# Nanobody substitutions against a Microbacterium tail terminator

This site on the Microbacterium tail terminator mixes greasy and charged chemistry. A target helix exposes I88, A91, V94 and A95 alongside R84 and R90, with a proline-containing loop nearby. A binder has to cover nonpolar surface while accommodating arginines that are costly to bury without a partner.

Target sequence: MDDATLTKTICAALGRIPGWIWDENAEYPPDRIGVYYGAIPDKPDRAVGVRMYSIPVDDENTERIRRVQARIRGSRHDRADADRLATITRAVLVAMLPPAGISEILFYSTGDLGSDNNQREQRTENFTVSLDNQESAS

Starting nanobody (VHH): QVQLQESGGGLVQPGGSLRLSCAASGSISSADAVGWYRQAPGKQREPVAISLKDGTTYYAEPVKGRFTISRDNAQNKVYLQMNSLKPEDTAVYYCWLLGKGSESASWGQGTQVTVSS

Backbone model:
Amino acid sequence: MDDATLTKTICAALGRIPGWIWDENAEYPPDRIGVYYGAIPDKPDRAVGVRMYSIPVDDENTERIRRVQARIRGSRHDRADADRLATITRAVLVAMLPPAGISEILFYSTGDLGSDNNQREQRTENFTVSLDNQESAS
Amino acid sequence: QVQLQESGGGLVQPGGSLRLSCAASGSISSADAVGWYRQAPGKQREPVAISLKDGTTYYAEPVKGRFTISRDNAQNKVYLQMNSLKPEDTAVYYCWLLGKGSESASWGQGTQVTVSS
């Protein structure tokens, strides 16, 4: 499974949360929490961007480990909204049955990015994703 | 490690009601989230209802207005009231709990709900 496919798989899982939306080919209604591959745009206010990055290599098994970050932005002037969105993001990703190619998703940290110029609080939720061994298909 | 045990599943006619119960072996009031997931045959496990520590609740769109999650923090129980049941609600329903700062969730064994004539 390549990194882009894995990232979009995670986006799709978040998009199934009630009131959230993942759709690569559409603009989102303003009353939804928008899920994005990578950077979050200025609208809608409530948004989650998912990105994957490599990890330090320290043995032969670390090639199967990815770090995934969900960057969460809450509604204006409502710090608690960002915290609620961050908690539900974490809850869903660690509770989901791992899709094919993934053996495990574990939470490891939360980051506080403060507020932006529009008083929207931002958080990161950070996960370790363990990929399956690619079985010898023969 | 918190253990979870579901009860209240069964066979019910379309339009009927069921109340699922989940008993936790430890505190649910300190958990970051508790809730219910379901898995229909051949489908992925999906969230049904989620209750956050601050009392905020989330419901899957197909169940919104028909299902109600509630909890009894003193007795460490979580409930799912299921009204106006439809055949597409047929699934195994799992109680789950995300402990404070936990890397992963705790799961019950599941209880079968079947909506059929």

All structures and outcomes here were computed, and none was tested experimentally. Numbering runs sequentially along each chain rather than by an antibody scheme. Every substitution was in the binder, and each mutant was made from and compared with the incumbent, the best design up to that point.

## A33→L and T56→D

In CDR1, A33 grazed target A91, while T56 in CDR2 rested against target R84. The binding outlook for this pair was likely negative.

L33 packed on A91 and D56 formed a salt bridge with R84, but binder Y37, I50 and L98 lost packing along the target helix. The local gains may have come at the expense of the wider fit.

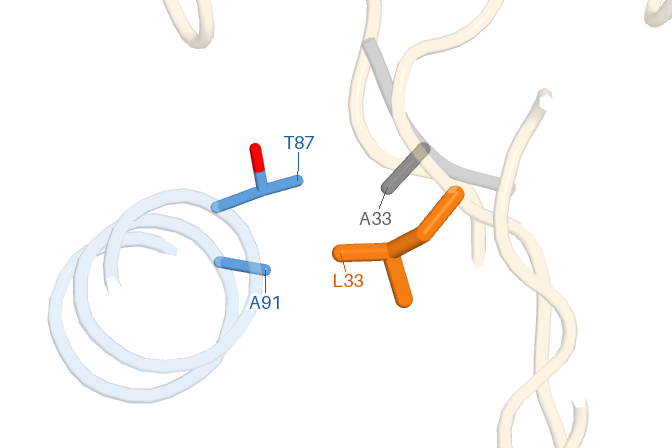
A33→L beside target T87 and A91, with the old side chain gray, the new one orange and target residues blue. Here and below, any dashes link polar atoms that lie close in one sampled model; some don't hold up in repeat predictions, and the text doesn't count them.

## L98→F

L98 in CDR3 lay across target R90, A91 and V94. L98→F was likely a setback.

The ring covered the same residues, but the backbone hydrogen bond between binder E103 and target F107 disappeared. In this loop context, the extra bulk perhaps disturbed CDR3 without compensation.

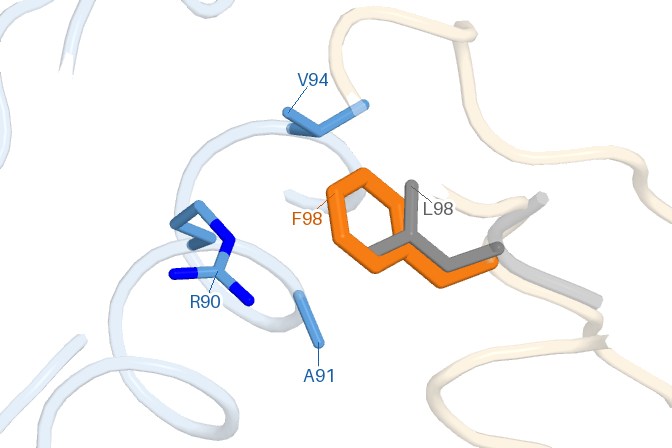
L98→F with target R90, A91 and V94.

## L52→F and Y59→F

In CDR2, L52 packed against target R84 and Y59 brushed target P18. Where both became phenylalanine, predicted affinity fell sharply.

No reliable binding arrangement emerged. A ring at 52 might have crowded the helix, but its effect could not be separated from removing the hydroxyl at 59.

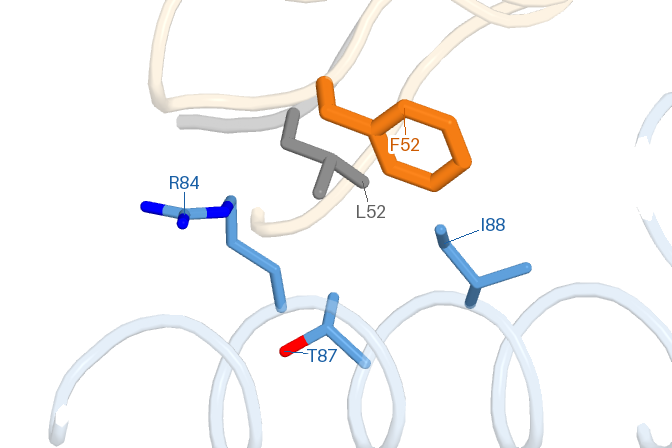
L52→F with target R84, T87 and I88.

## D54→N and Y58→F

D54 in CDR2 made a salt bridge with target R84, and nearby Y58 leaned on target I88. The binding outlook for the double mutant was strongly negative.

The nanobody could not be placed with confidence. Neutralizing the partner of R84 was a plausible cause, though the missing tyrosine hydroxyl could also have mattered.

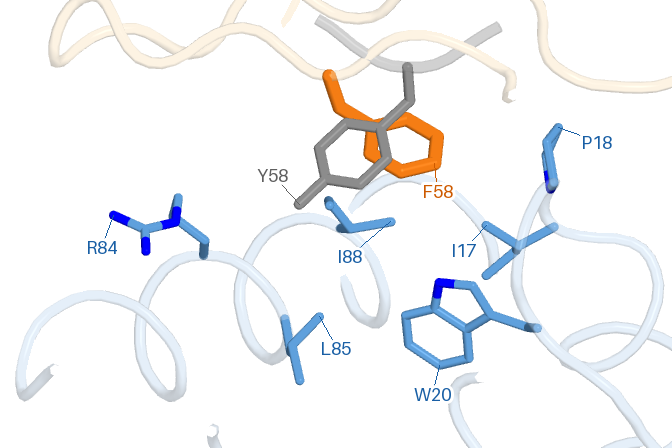
Y58→F with target I17, P18, R84 and I88.

## L98→A and G101→S

L98 covered target R90, A91 and V94, while G101, also in CDR3, only skimmed target R90 and F107. The pair was likely a step backward.

S101 packed on R90 and F107, but A98 reached only A91, and binder E103 lost its backbone bond to F107. Alanine was probably too small to cover this patch.

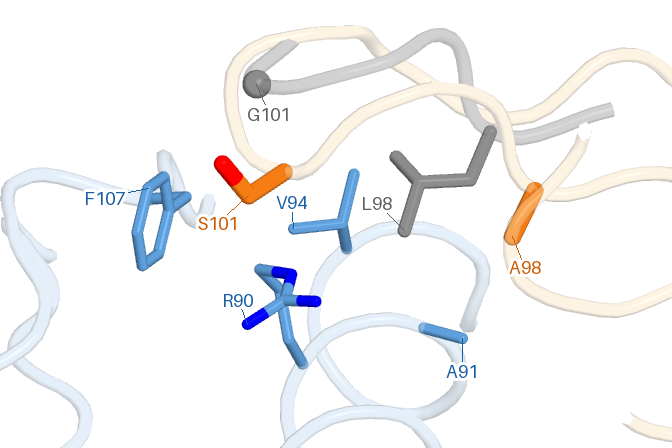
L98→A and G101→S with target R90, A91, V94 and F107.

## Y58→T

Here Y58, which lay against target I88, was changed alone. With threonine in its place, predicted affinity was roughly preserved, and the incumbent stayed.

T58 packed on target P18 instead. Binder L52 picked up target T87 while binder I50 let go of I88, in what looked like an even trade.

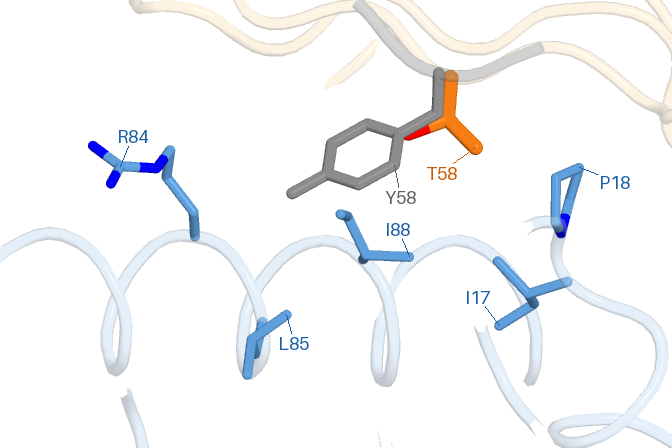
Y58→T with target I17, P18 and I88.

## D32→Y and Y58→N

Binder D32 in CDR1 formed a salt bridge with target R90, and Y58 contacted target I88. The binding outlook was likely negative.

Y32 packed on target T87 and R90 but could offer no countercharge, and N58 hardly reached target I17 and P18. Either the lost bridge or the thinner packing could have been responsible.

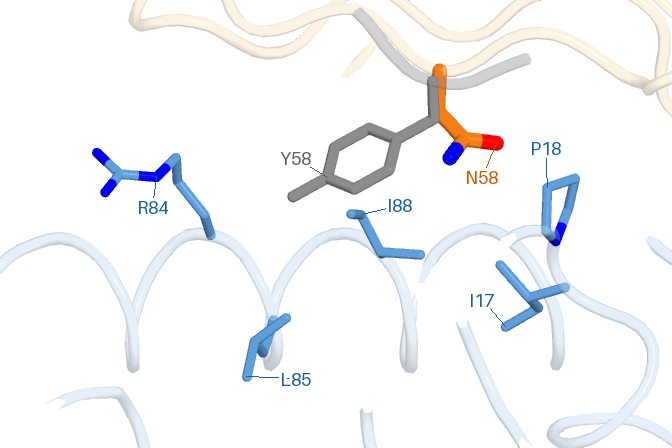
Y58→N with target I17, P18 and I88.

## L98→F and G99→F

L98 sat on target R90, A91 and V94, and its CDR3 neighbor G99 had no persistent target contact. The pair was likely an improvement, and this mutant became the incumbent.

F98 covered the same patch, and F99 made no lasting contact either. Binder K100, however, now packed on and hydrogen-bonded to target T87, despite lying near the like charge of R90. The D32 salt bridge and E103 backbone bond were lost. Since L98→F alone had fared worse, G99→F made the difference, perhaps because replacing a flexible glycine reshaped the loop.

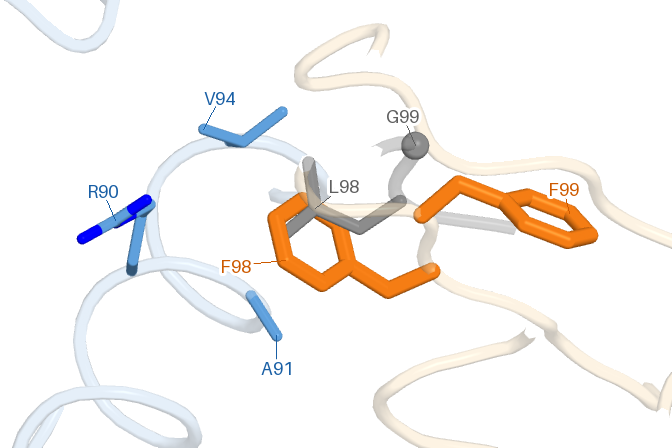
L98→F and G99→F with target R90, A91 and V94.

## D32→E

In the new incumbent, binder D32 only grazed target T87. Where it was lengthened to glutamate, predicted affinity dropped steeply.

E32 packed on T87 and restored the salt bridge to target R90, and the E103 backbone bond returned. Binder K100 lost its hold on T87, suggesting that the longer acid displaced a more useful CDR3 arrangement.

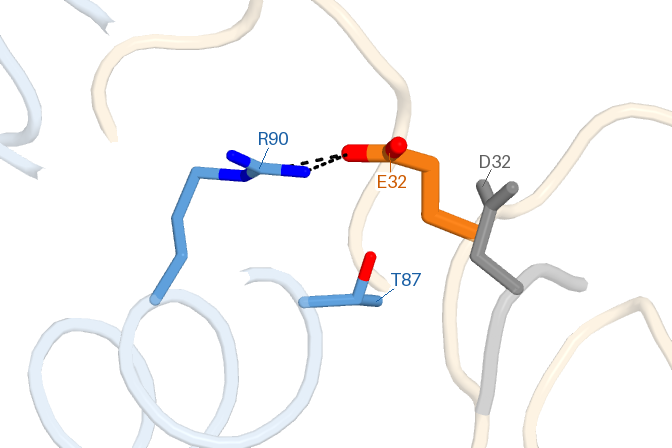
D32→E with target T87 and R90.

## Y58→T and S104→T

Y58 still rested on target I88, and S104 in CDR3 lightly touched target V94. The binding outlook was likely positive, and both substitutions were carried forward.

T58 packed on target P18 and hydrogen-bonded to its backbone, while T104 had no consistent contact. A short side chain with a hydroxyl seemed to suit the target loop. Yet Y58→T had been neutral earlier, so T104 or the altered CDR3 may have contributed.

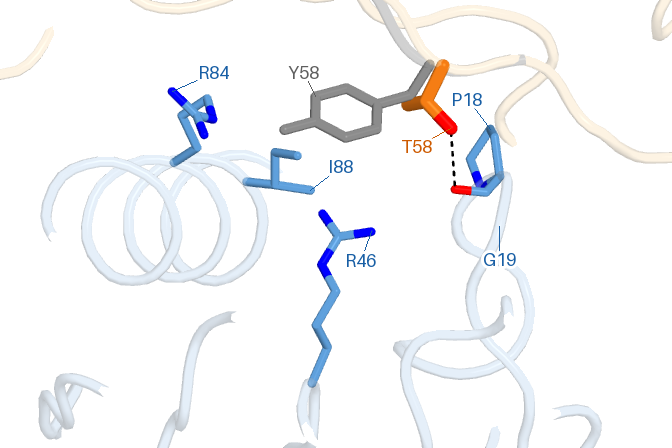
Y58→T with target P18, G19 and I88.

## L52→D and F98→D

L52 packed on target R84 and I88, and F98 on target R90, A91 and V94. Replacing both with aspartate was likely a major setback.

The prediction gave no trustworthy complex. Despite the nearby arginines, these positions covered largely nonpolar surface, where short carboxylates would probably lose both packing and hydration.

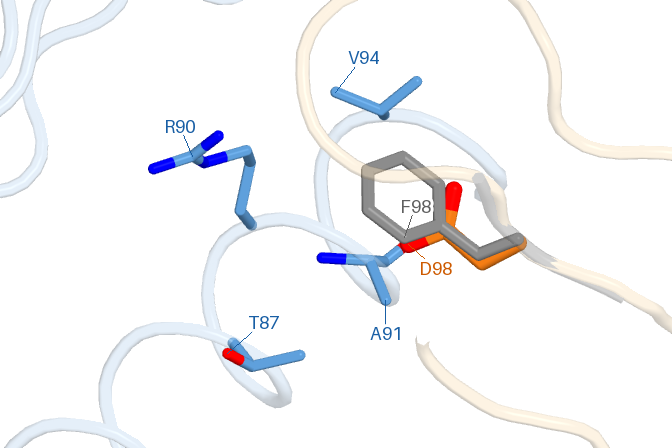
F98→D, overlaid on the earlier design's pose, with target T87, R90, A91 and V94.

## D54→E and F98→M

D54 paired with target R84, and F98 spanned target R90, A91 and V94. With these substitutions, expected affinity declined severely.

E54 touched R84 without a salt bridge. M98 kept the same neighbors, but the nanobody shifted, breaking the T58 bond to target P18 and the bridge from binder E61 to target R32. Either the longer acid or the more flexible methionine could have unsettled the pose.

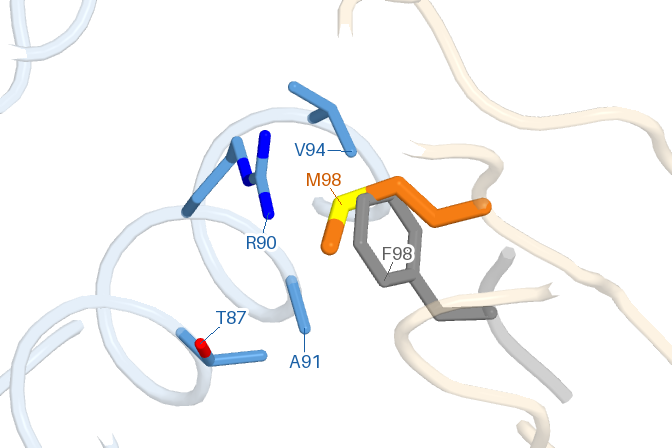
F98→M with target T87, R90, A91 and V94.

## D32→N

Binder D32 had only marginal contact with target T87. The binding outlook for its neutral counterpart, asparagine, was likely negative.

N32 was just as peripheral, so the contacts did not explain the result. The acid may have helped at longer range, near target R90 and binder K100.

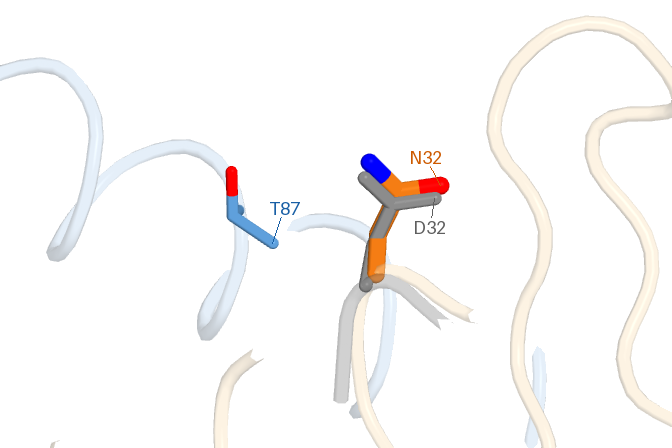
D32→N with target T87.

## F98→L

This substitution returned the residue covering target R90, A91 and V94 to leucine, leaving F99 in place. It was likely a large setback.

L98 touched the same residues, but the pose moved. Binder P47 and T58 lost interactions with target P18, and binder Q44 lost its hydrogen bond to target R16. Given the earlier result for L98→F alone, F98 and F99 appeared to depend on each other.

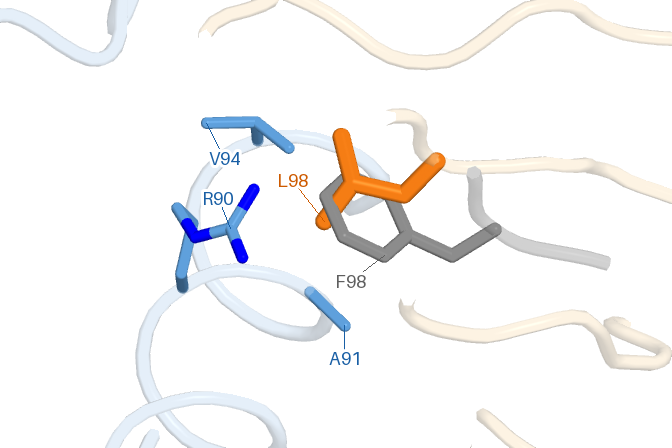
F98→L with target R90, A91 and V94.

## T58→I

T58 lay against target P18 and hydrogen-bonded to its backbone. Where isoleucine replaced it, modelled affinity fell substantially.

I58 packed on P18 and target I88 but lacked a hydroxyl for the bond. Salt bridges from binder E61 to target R32 and from binder E103 to target R90 also vanished. The change in side-chain shape and polarity may have nudged the wider interface out of alignment.

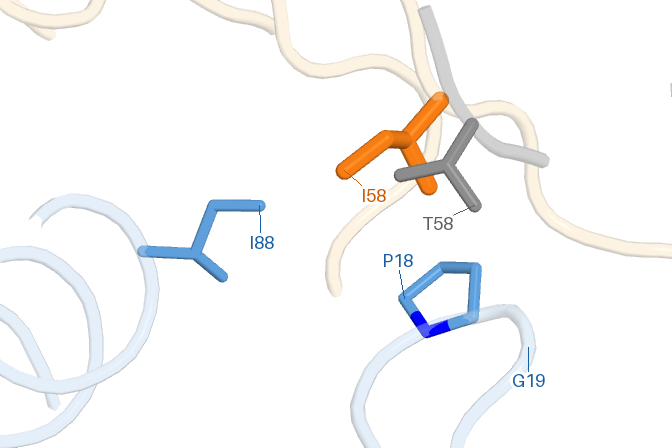
T58→I with target P18, G19 and I88.

## Y59→R

Y59 made only glancing contact with target P18 and G19. The binding outlook for Y59→R was likely positive, and the mutant became the incumbent.

R59 formed a backbone-to-backbone hydrogen bond with G19, and framework residues R45 and P47 gained packing on target L97 and I17, respectively. T58 gave up its hydrogen bond, and binder A105 and W107 lost interactions with target A95. Because the new bond used the main chain, the benefit may have come from better seating against the loop rather than from charge pairing.

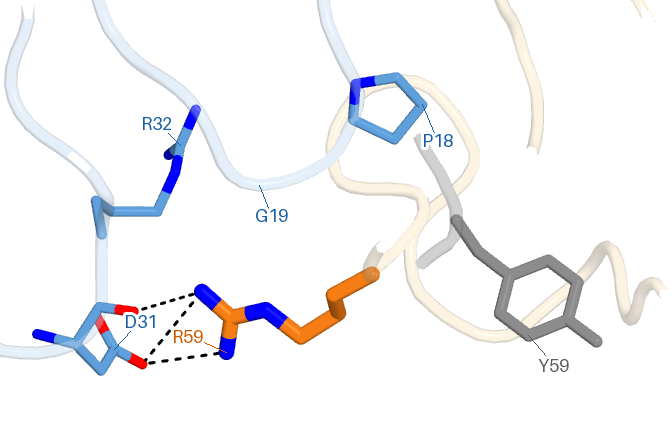
Y59→R with target P18, G19, D31 and R32.

## L52→W and W96→A

L52 contacted target R84 and I88, while W96 in CDR3 covered target A91. The pair was likely a severe setback.

No dependable pose was found. Tryptophan may have overfilled position 52, alanine may have left a cavity at 96, or both.

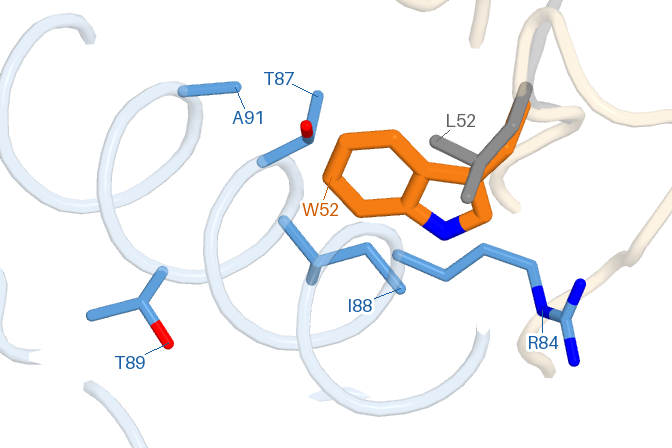
L52→W, overlaid on the earlier design's pose, with target R84, T87, I88 and A91.

## The final design

The best design overall carried Y58→T, Y59→R, L98→F, G99→F and S104→T. It was predicted to bind far better than the starting nanobody, with a confidently modelled interface.

Final sequence: QVQLQESGGGLVQPGGSLRLSCAASGSISSADAVGWYRQAPGKQREPVAISLKDGTTTRAEPVKGRFTISRDNAQNKVYLQMNSLKPEDTAVYYCWLFFKGSETASWGQGTQVTVSS

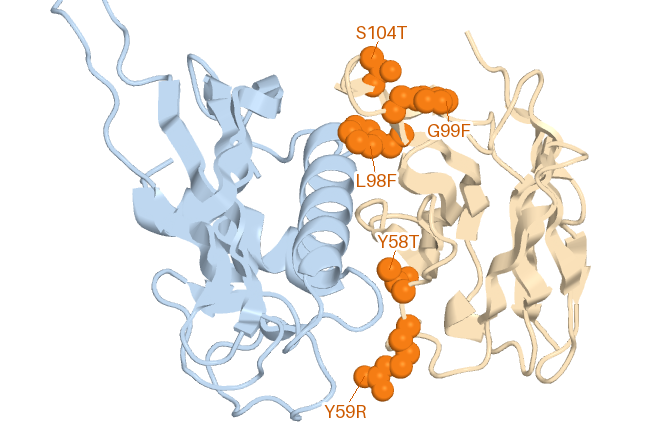
The final complex, with the target pale blue, the binder pale orange and side chains that differ from the start as orange spheres.

## What this target wants from a binder

The predictions favored nonpolar cover along the target helix: binder L52 on R84 and I88, W96 on A91, W107 on A95, and F98 on R90, A91 and V94. Phenylalanine at 98 was favored only alongside F99, with binder K100 reaching target T87.

Around this core, the favored design paired binder acids with target arginines: D54 with R84, E61 with R32 and E103 with R90. At the target's P18 loop, the predictions preferred a small threonine at 58 and an arginine at 59 whose backbone bonded to G19, supported by framework packing from P47.

They disfavored isoleucine at 58, every replacement tried for binder D32, and leucine at 98 once F99 was present. Rings or an acid at 52, changes to D54, alanine at 96, and alanine, aspartate or methionine at 98 also fared poorly, though only as parts of double mutants. An added salt bridge or packing contact was not favored for its own sake, and seemed to help only when the rest of the nanobody stayed well seated.